A nanobody against a VOC family protein

A histidine on a surface loop marks this site on a VOC family protein from the Bacteroidota/Chlorobiota group. The starting nanobody (VHH) gathers several CDR2 residues around it, while CDR1 and CDR3 reach over the neighboring strands. All structures and binding effects described here come from computation, and none is an experimental finding.

Target sequence: MAKVVHFEIPAEDPKRAVEFFSTVFGWKFNRWGENNDYYLTESGPKEEPGIEGAIMKWNHPDQPIVNTIQVEDIESTLKLIEENGGEIVVPLQTIPGVGKHCYFKDPSGFLHGAMEPEME

Starting nanobody: EVQLVESGGGLVQPGGSLRLSCAASGYTGIILTMGWYRQAPGKGREFVAAIFYWGSTAYADSVKGRFTISRDNSKNTVYLQMNSLRAEDTAVYYCAADVPFRGGYNYWGQGTQVTVSS

Predicted starting complex, target first:
Amino acid sequence: MAKVVHFEIPAEDPKRAVEFFSTVFGWKFNRWGENNDYYLTESGPKEEPGIEGAIMKWNHPDQPIVNTIQVEDIESTLKLIEENGGEIVVPLQTIPGVGKHCYFKDPSGFLHGAMEPEME
Amino acid sequence: EVQLVESGGGLVQPGGSLRLSCAASGYTGIILTMGWYRQAPGKGREFVAAIFYWGSTAYADSVKGRFTISRDNSKNTVYLQMNSLRAEDTAVYYCAADVPFRGGYNYWGQGTQVTVSS
Repeated sequence: MAKVVHFEIPAEDPKRAVEFFSTVFGWKFNRWGENNDYYLTESGPKEEPGIEGAIMKWNHPDQPIVNTIQVEDIESTLKLIEENGGEIVVPLQTIPGVGKHCYFKDPSGFLHGAMEPEME
Repeated sequence: EVQLVESGGGLVQPGGSLRLSCAASGYTGIILTMGWYRQAPGKGREFVAAIFYWGSTAYADSVKGRFTISRDNSKNTVYLQMNSLRAEDTAVYYCAADVPFRGGYNYWGQGTQVTVSS
């Protein structure tokens, strides 16, 4: 089964965006690393349904919200994406501590991520 | 860690042209977004232009039609061709970069001065 496991919300001013979601929805945030504008969400207890994601600094005003889908076999998934009208727009790469990740466009042109997590 | 080094700034007359470059080093992975911001004296930092890894671009309204951003992914280098320069374009121009997925690193260069004056 493949589920959305992460979302990325880009913002011109991430601290103001963090304040908005904290005030309106009660979300809490932790920075990813010491010197970046990438804020991981804590929006509820792990036992409750829902997913966690991030708010991050944009460098492109048209940068979209991106959901990332976790898959068991990312290389087979890339082939299926291309065979079914998708386009890999950022090639597969290994991200230390996370796993293998790519960005793709679906046949409607919307941007998504796909990942295979690091084995423990 | 990404290190960004700008070049190409200088003094130019109104109507002139400059080409800025920014090279990223110290990083062997993919840089998702590269772009330019500028800051005039006594003002805040303002978005100028950006380009995604796959070539999609965005521009501030004040520079559309005059500035062109491009990138060379094999060199992790971004360029800003600035034509029809005006006095209002006078600023320190900063290169910026972001990395894919759980990046959130906003890497900035030291800036390069562009001065448009007769």

Residues are numbered sequentially along each chain, not by an antibody scheme. Every replacement is in the nanobody, and each mutant is compared with the parent sequence, meaning the best design up to that point.

1. R102I, in CDR3, is predicted to destabilize the complex greatly. The parent's Arg102 lies against target Trp32 and Tyr38 and makes backbone hydrogen bonds with them, whereas the mutant has no reliable pose. Arginine can stretch along aromatic rings while leaving its charge in water. Isoleucine is shorter and branches next to the backbone, which may disturb both the packing and the loop's shape.

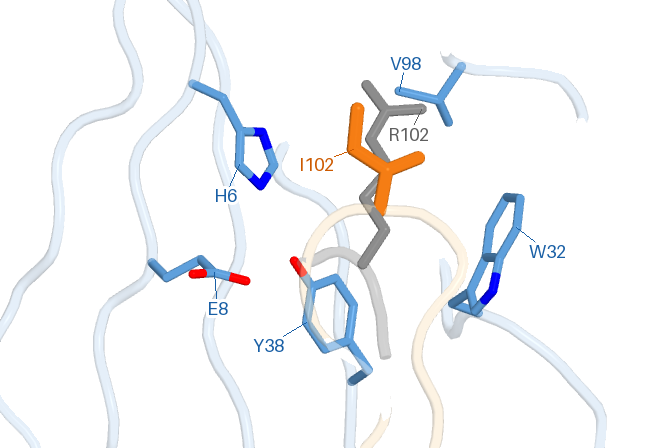
R102I near target Trp32 and Tyr38, with the old side chain in gray, the new one in orange and target residues in blue. Dashes in these pictures mark polar contacts in a single prediction; the description keeps to bonds found in a majority of the models.

2. With F101N, in CDR3, predicted affinity falls sharply. The nanobody's Phe101 sits in a pocket lined by target His6, Glu8, Thr68, Ile95, Val98, His101 and Met115, and makes a backbone hydrogen bond to target Tyr103. The mutant cannot be placed with confidence. A small polar amide is probably a poor substitute for a ring that covers so much surface.

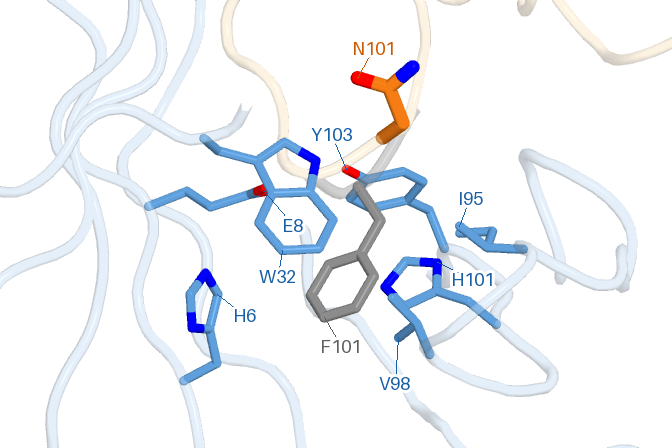
F101N laid onto the parent's pose, among target His6, Glu8, Ile95, Val98 and His101.

3. P100M, in CDR3, ranks far worse. The parent's Pro100 rests on target Tyr103, and with methionine the binding mode becomes uncertain. Proline offers a compact nonpolar face and also restricts the backbone just before the residue that enters the pocket. A long, flexible side chain may lose both advantages.

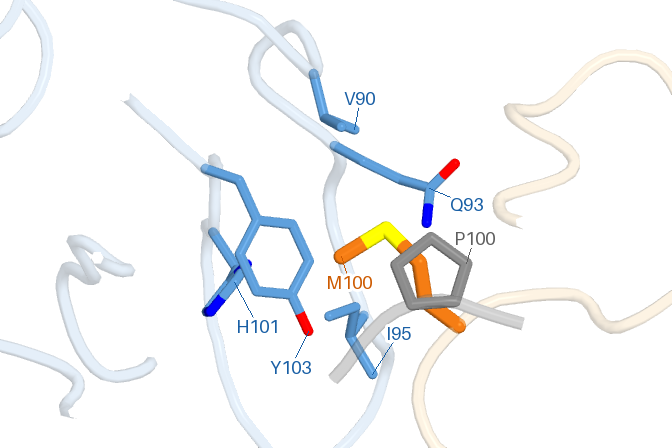
P100M near target Ile95, His101 and Tyr103.

4. Y53V in CDR2, together with Y105N in CDR3, is predicted to bind much more weakly. In the parent, Tyr53 covers target Val90 and Pro91, while Tyr105 only grazes target Asn36. No dependable pose emerges for the mutant. Valine may be too short to cover the nonpolar patch, but two rings disappear at once and the loss cannot be assigned to either.

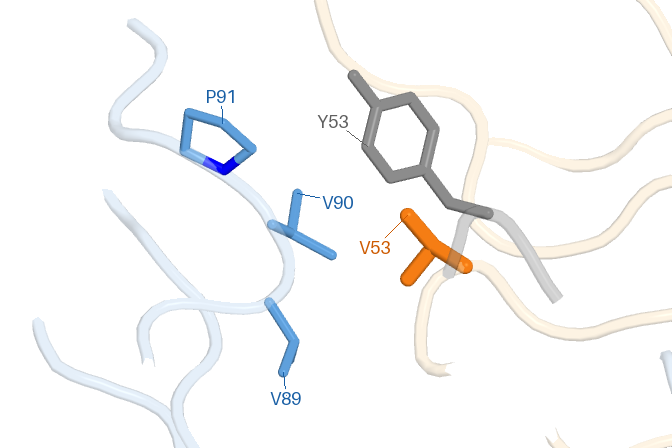
Y53V beside target Val89, Val90 and Pro91.

5. For F52L with Y53F, both in CDR2, predicted affinity is much lower. The parent's Phe52 packs against the loop histidine, target His60, and against target Gln63, while Tyr53 lies on target Val90 and Pro91. The mutant's placement is unresolved. Leucine gives up a flat aromatic face and phenylalanine gives up a hydroxyl, and either change could contribute.

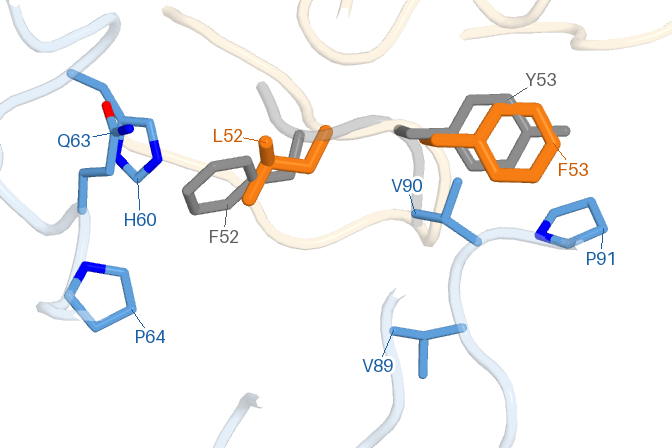
F52L and Y53F with target His60, Gln63, Val90 and Pro91.

6. Y105D, in CDR3, is predicted to destabilize the complex severely. The nanobody's Tyr105 makes only glancing contact with target Asn36, yet the aspartate mutant has no trustworthy pose. The contacts do not explain so large an effect. The ring may support CDR3 itself, or a negative charge may be unwelcome here.

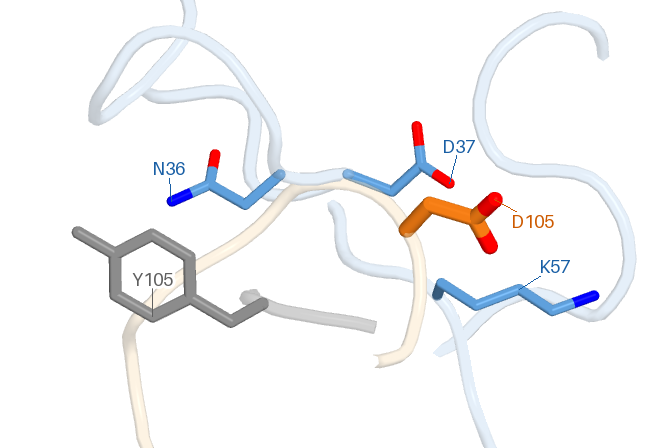
Y105D laid onto the parent's pose, near target Asn36, Asp37 and Lys57.

7. With D98S, in CDR3, predicted affinity rises. The nanobody's Asp98 only brushes target Met56, Lys57, Asn59 and Gln63, whereas Ser98 sits against target Asn59 and hydrogen-bonds to it. Nearby, nanobody Thr33 gains a hydrogen bond to the same asparagine, Tyr105 gains one to its backbone, and Gly104 pairs backbone to backbone with target Lys57. In exchange, nanobody Phe101 loses touch with target Thr68, and Arg102 loses its packing and hydrogen bond with target Trp32. A small neutral hydroxyl probably lets CDR3 settle against this loop without the cost of burying a charge. D98S is carried forward.

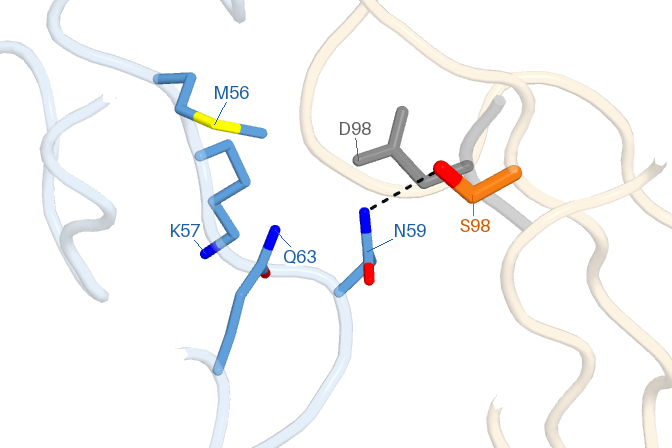
D98S with target Met56, Lys57, Asn59 and Gln63.

8. F101L, in CDR3, ranks much worse than the new parent sequence. Leucine keeps contact with target Ile95, Val98 and His101, but does not reach target His6, Glu8 and Tyr38 as the phenylalanine does. The pose shifts, and nanobody Thr33 and Ser98 lose their hydrogen bonds to target Asn59. Hydrophobicity alone seems insufficient: a side chain that spans only part of the pocket may unsettle contacts well outside it.

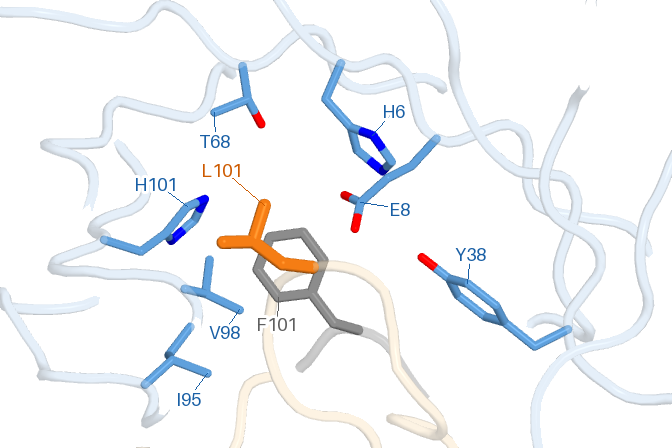
F101L among target His6, Glu8, Tyr38, Ile95, Val98 and His101.

9. G104A, in CDR3, is predicted to bind far more weakly. The backbone of the parent's Gly104 hydrogen-bonds to that of target Lys57, and the added methyl group leaves the complex without a well-defined pose. Alanine can make the same bond in principle, so the likely problem is a lack of room or a backbone conformation that suits only glycine.

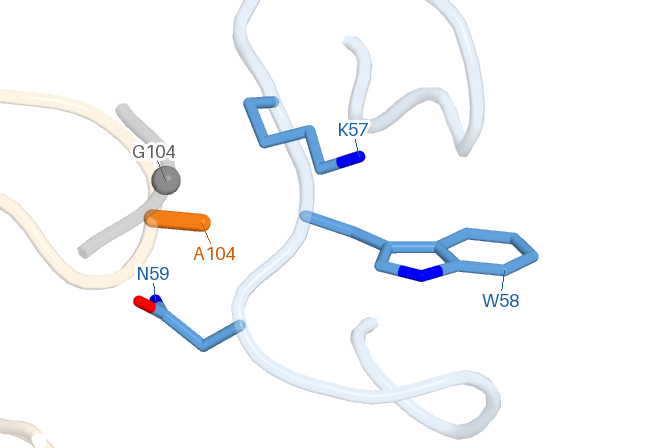
G104A beside target Lys57, Trp58 and Asn59.

10. For F101H, in CDR3, predicted affinity drops steeply. The parent's Phe101 stretches from target His6, Glu8 and Tyr38 to target Ile95, Val98 and His101, but the mutant has no convincing placement. Histidine keeps a flat ring, though a smaller and more polar one. This suggests that the pocket needs size and nonpolar surface as well as aromatic character.

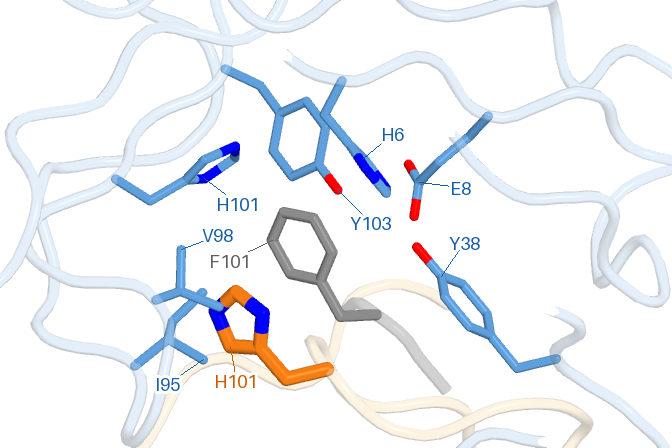
F101H laid onto the parent's pose, among target His6, Glu8, Tyr38, Ile95, Val98 and His101.

11. S98T, in CDR3, is predicted to destabilize the complex substantially. The parent's Ser98 both touches and hydrogen-bonds to target Asn59, while the threonine mutant cannot be positioned reliably. Since the hydroxyl is retained, the extra methyl is the likely cause. It may crowd the site or turn the hydroxyl away from its partner.

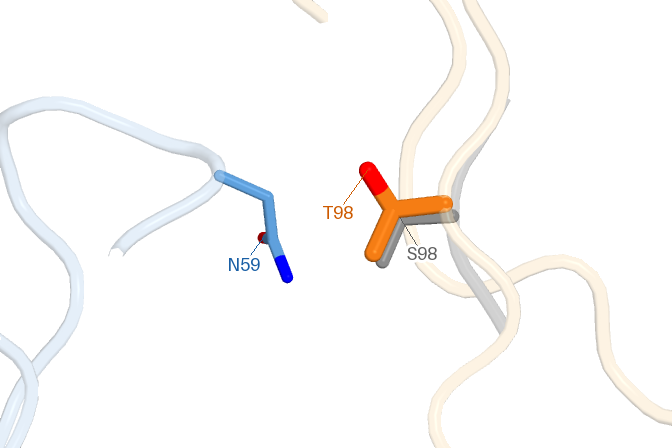
S98T laid onto the parent's pose, next to target Asn59.

12. F52V, in CDR2, ranks far below the parent sequence. The nanobody's Phe52 lies against target His60 and Gln63, and with valine the pose is in doubt. Here position 52 changes alone, so this replacement is enough to cause the loss. A short branched side chain probably cannot give the histidine the broad surface that a ring does.

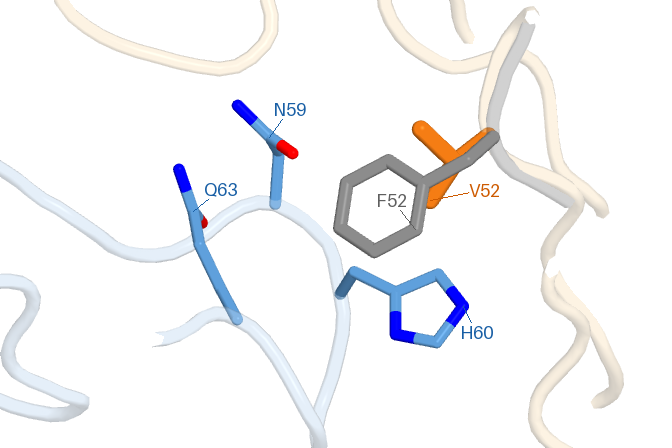
F52V laid onto the parent's pose, near target Asn59, His60 and Gln63.

13. With G103M, in CDR3, predicted affinity is far lower. The nanobody's Gly103 skims target Asp37, Tyr38, Met56 and Lys57, and methionine likewise makes only faint contact, with target Glu8 and Tyr38. Elsewhere, nanobody Phe47 and Ala58 gain contact with target His60, and Phe101 regains target Thr68. However, nanobody Thr33 loses its packing and Ser56 its backbone hydrogen bond with target His60, and Ala58 leaves target Pro61. The added bulk appears to rearrange the interface while finding little to pack against.

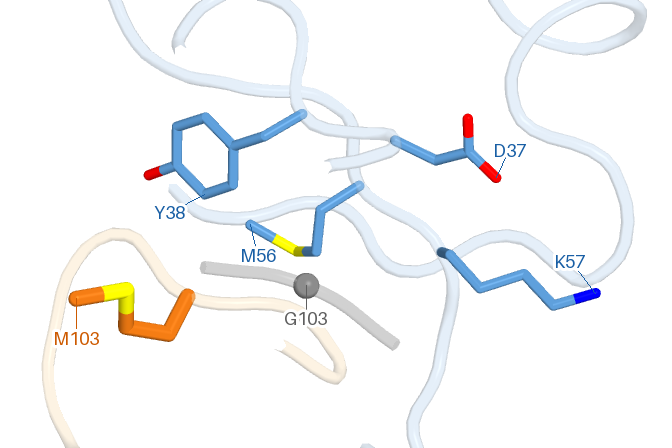
G103M near target Asp37, Tyr38, Met56 and Lys57.

14. L32F in CDR1, together with T57A in CDR2, is predicted to bind more tightly. The nanobody's Leu32 rests on target Tyr103, and Phe32 keeps that contact while extending to target Val90. Nanobody position 57 stays at the margin of target His60 and Asp62 with either side chain. Wider coverage of the nonpolar strand surface is a plausible explanation, but neither replacement is tested alone. Both enter the parent sequence.

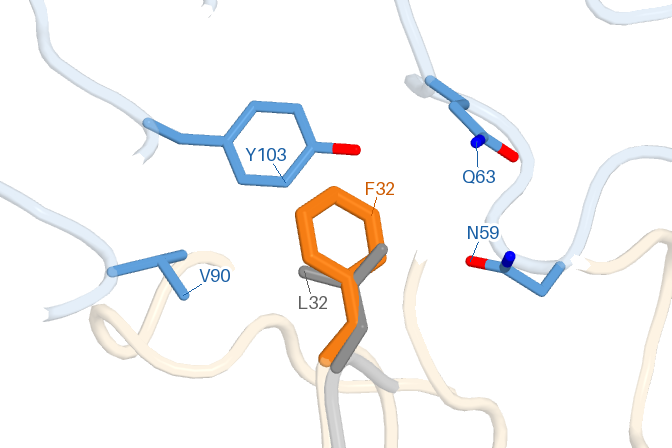
L32F with target Asn59, Gln63, Val90 and Tyr103.

15. F101S, in CDR3, is predicted to destabilize the complex strongly. In the current parent, Phe101 packs against target Ile95, Val98 and His101. The serine mutant yields no credible pose, probably because so small and polar a side chain leaves this nonpolar wall uncovered.

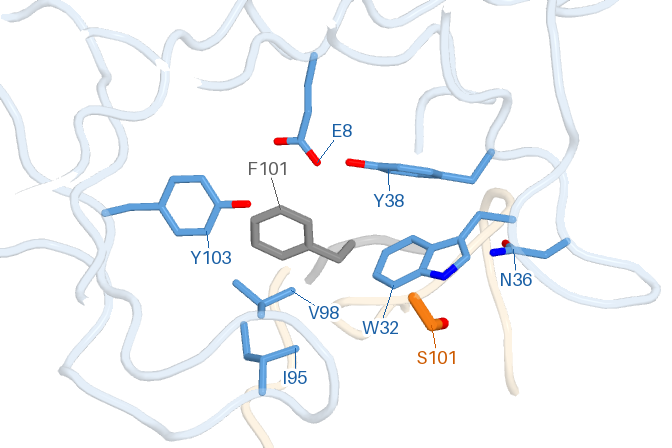
F101S laid onto the parent's pose, near target Glu8, Tyr38, Ile95 and Val98.

16. With F52I, in CDR2, predicted affinity falls a long way. The parent's Phe52 now touches target His60, Asp62 and Gln63, of which isoleucine retains only the histidine. The nanobody shifts, so that its Ala50 loses target His60 and its Pro100 loses target Tyr103. As with valine, an aliphatic side chain seems unable to replace the ring, which may help set the orientation of the whole binder.

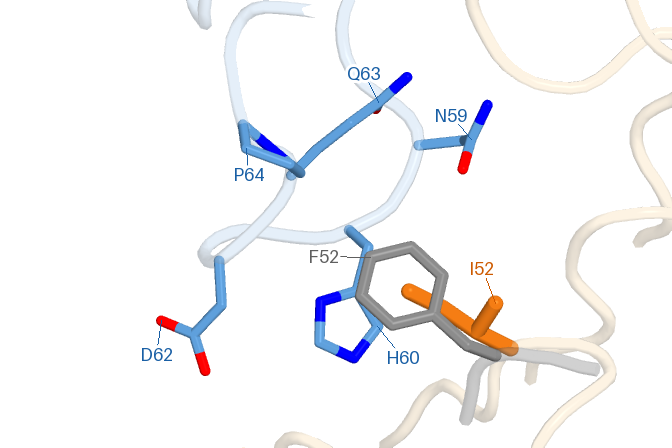
F52I beside target His60, Asp62 and Gln63.

17. Y53F in CDR2, together with P100S in CDR3, ranks much worse. The parent's Tyr53 lies on target Val90 and Pro91 and its Pro100 on target Tyr103, while the mutant's pose is indeterminate. Loss of the proline could be enough, given the result with P100M. Y53F appears only alongside other replacements, so the value of the tyrosine hydroxyl is unknown.

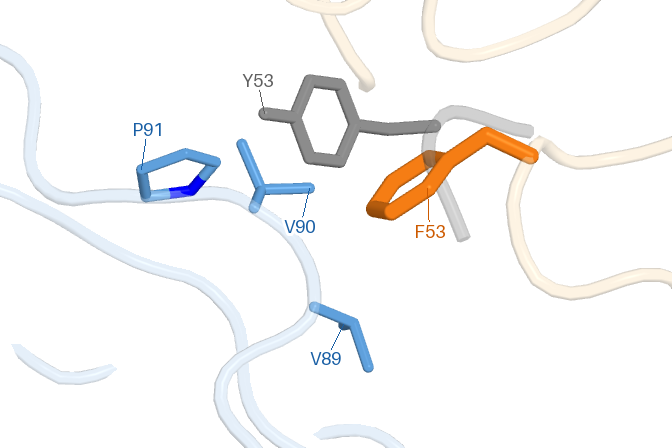
Y53F next to target Val89, Val90 and Pro91.

18. F101W, in CDR3, is predicted to stabilize the complex. Tryptophan keeps the phenylalanine's contacts with target Ile95, Val98 and His101 and also reaches target His6 and Tyr38. It adds a hydrogen bond to target His101 and a backbone hydrogen bond with target Trp32. The indole is large and mostly nonpolar but carries an NH donor, which plausibly suits a pocket of mixed aliphatic and polar aromatic residues. F101W is kept.

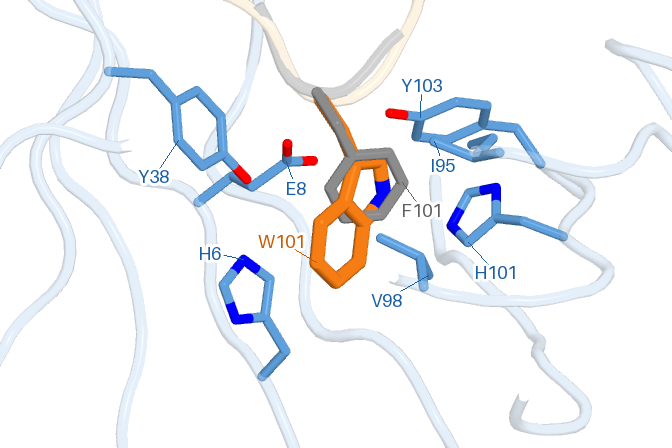
F101W among target His6, Tyr38, Ile95, Val98 and His101.

The best design overall combines L32F, T57A, D98S and F101W. It ranks far better than the starting nanobody, and its interface is predicted with confidence.

Final nanobody: EVQLVESGGGLVQPGGSLRLSCAASGYTGIIFTMGWYRQAPGKGREFVAAIFYWGSAAYADSVKGRFTISRDNSKNTVYLQMNSLRAEDTAVYYCAASVPWRGGYNYWGQGTQVTVSS

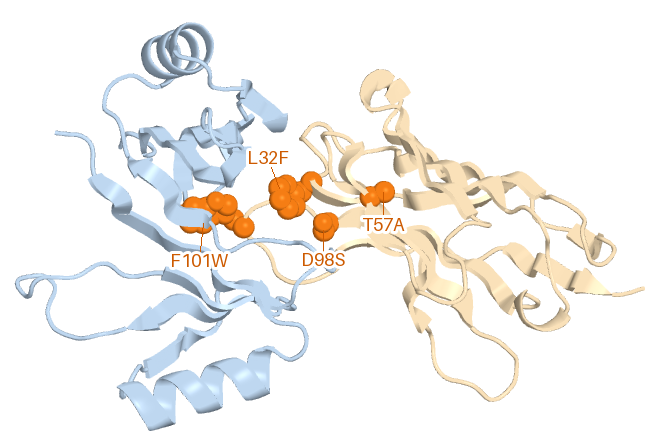
The whole final complex, with the target in pale blue, the nanobody in pale orange and the side chains that differ from the start as orange spheres.

In the pocket around target His6, Tyr38, Ile95, Val98 and His101, the predictions favor a large aromatic residue at nanobody position 101. Tryptophan ranks above phenylalanine, while leucine, histidine, asparagine and serine all rank far below it.

Along the target loop from Asn59 to Gln63, they favor a ring at nanobody position 52 against target His60, and a small neutral hydroxyl at position 98 against target Asn59. Serine is preferred there to both aspartate and threonine. Nanobody Thr33 and Tyr105 complete the modelled hydrogen bonds to that asparagine.

The strand surface around target Val90 and Tyr103 is covered by nonpolar and aromatic side chains: nanobody Ile30, Phe32, Tyr53, Trp54 and Pro100. Of these, only the proline is tested alone. The evidence for Phe32 and Tyr53 comes from paired replacements, and Ile30 and Trp54 are never varied.

Within CDR3, the predictions also favor keeping Arg102, Gly103, Gly104 and Tyr105, even where direct contact looks slight. The changes to avoid are smaller side chains at nanobody positions 52 and 101, loss of Pro100, and added bulk at Ser98 or either glycine.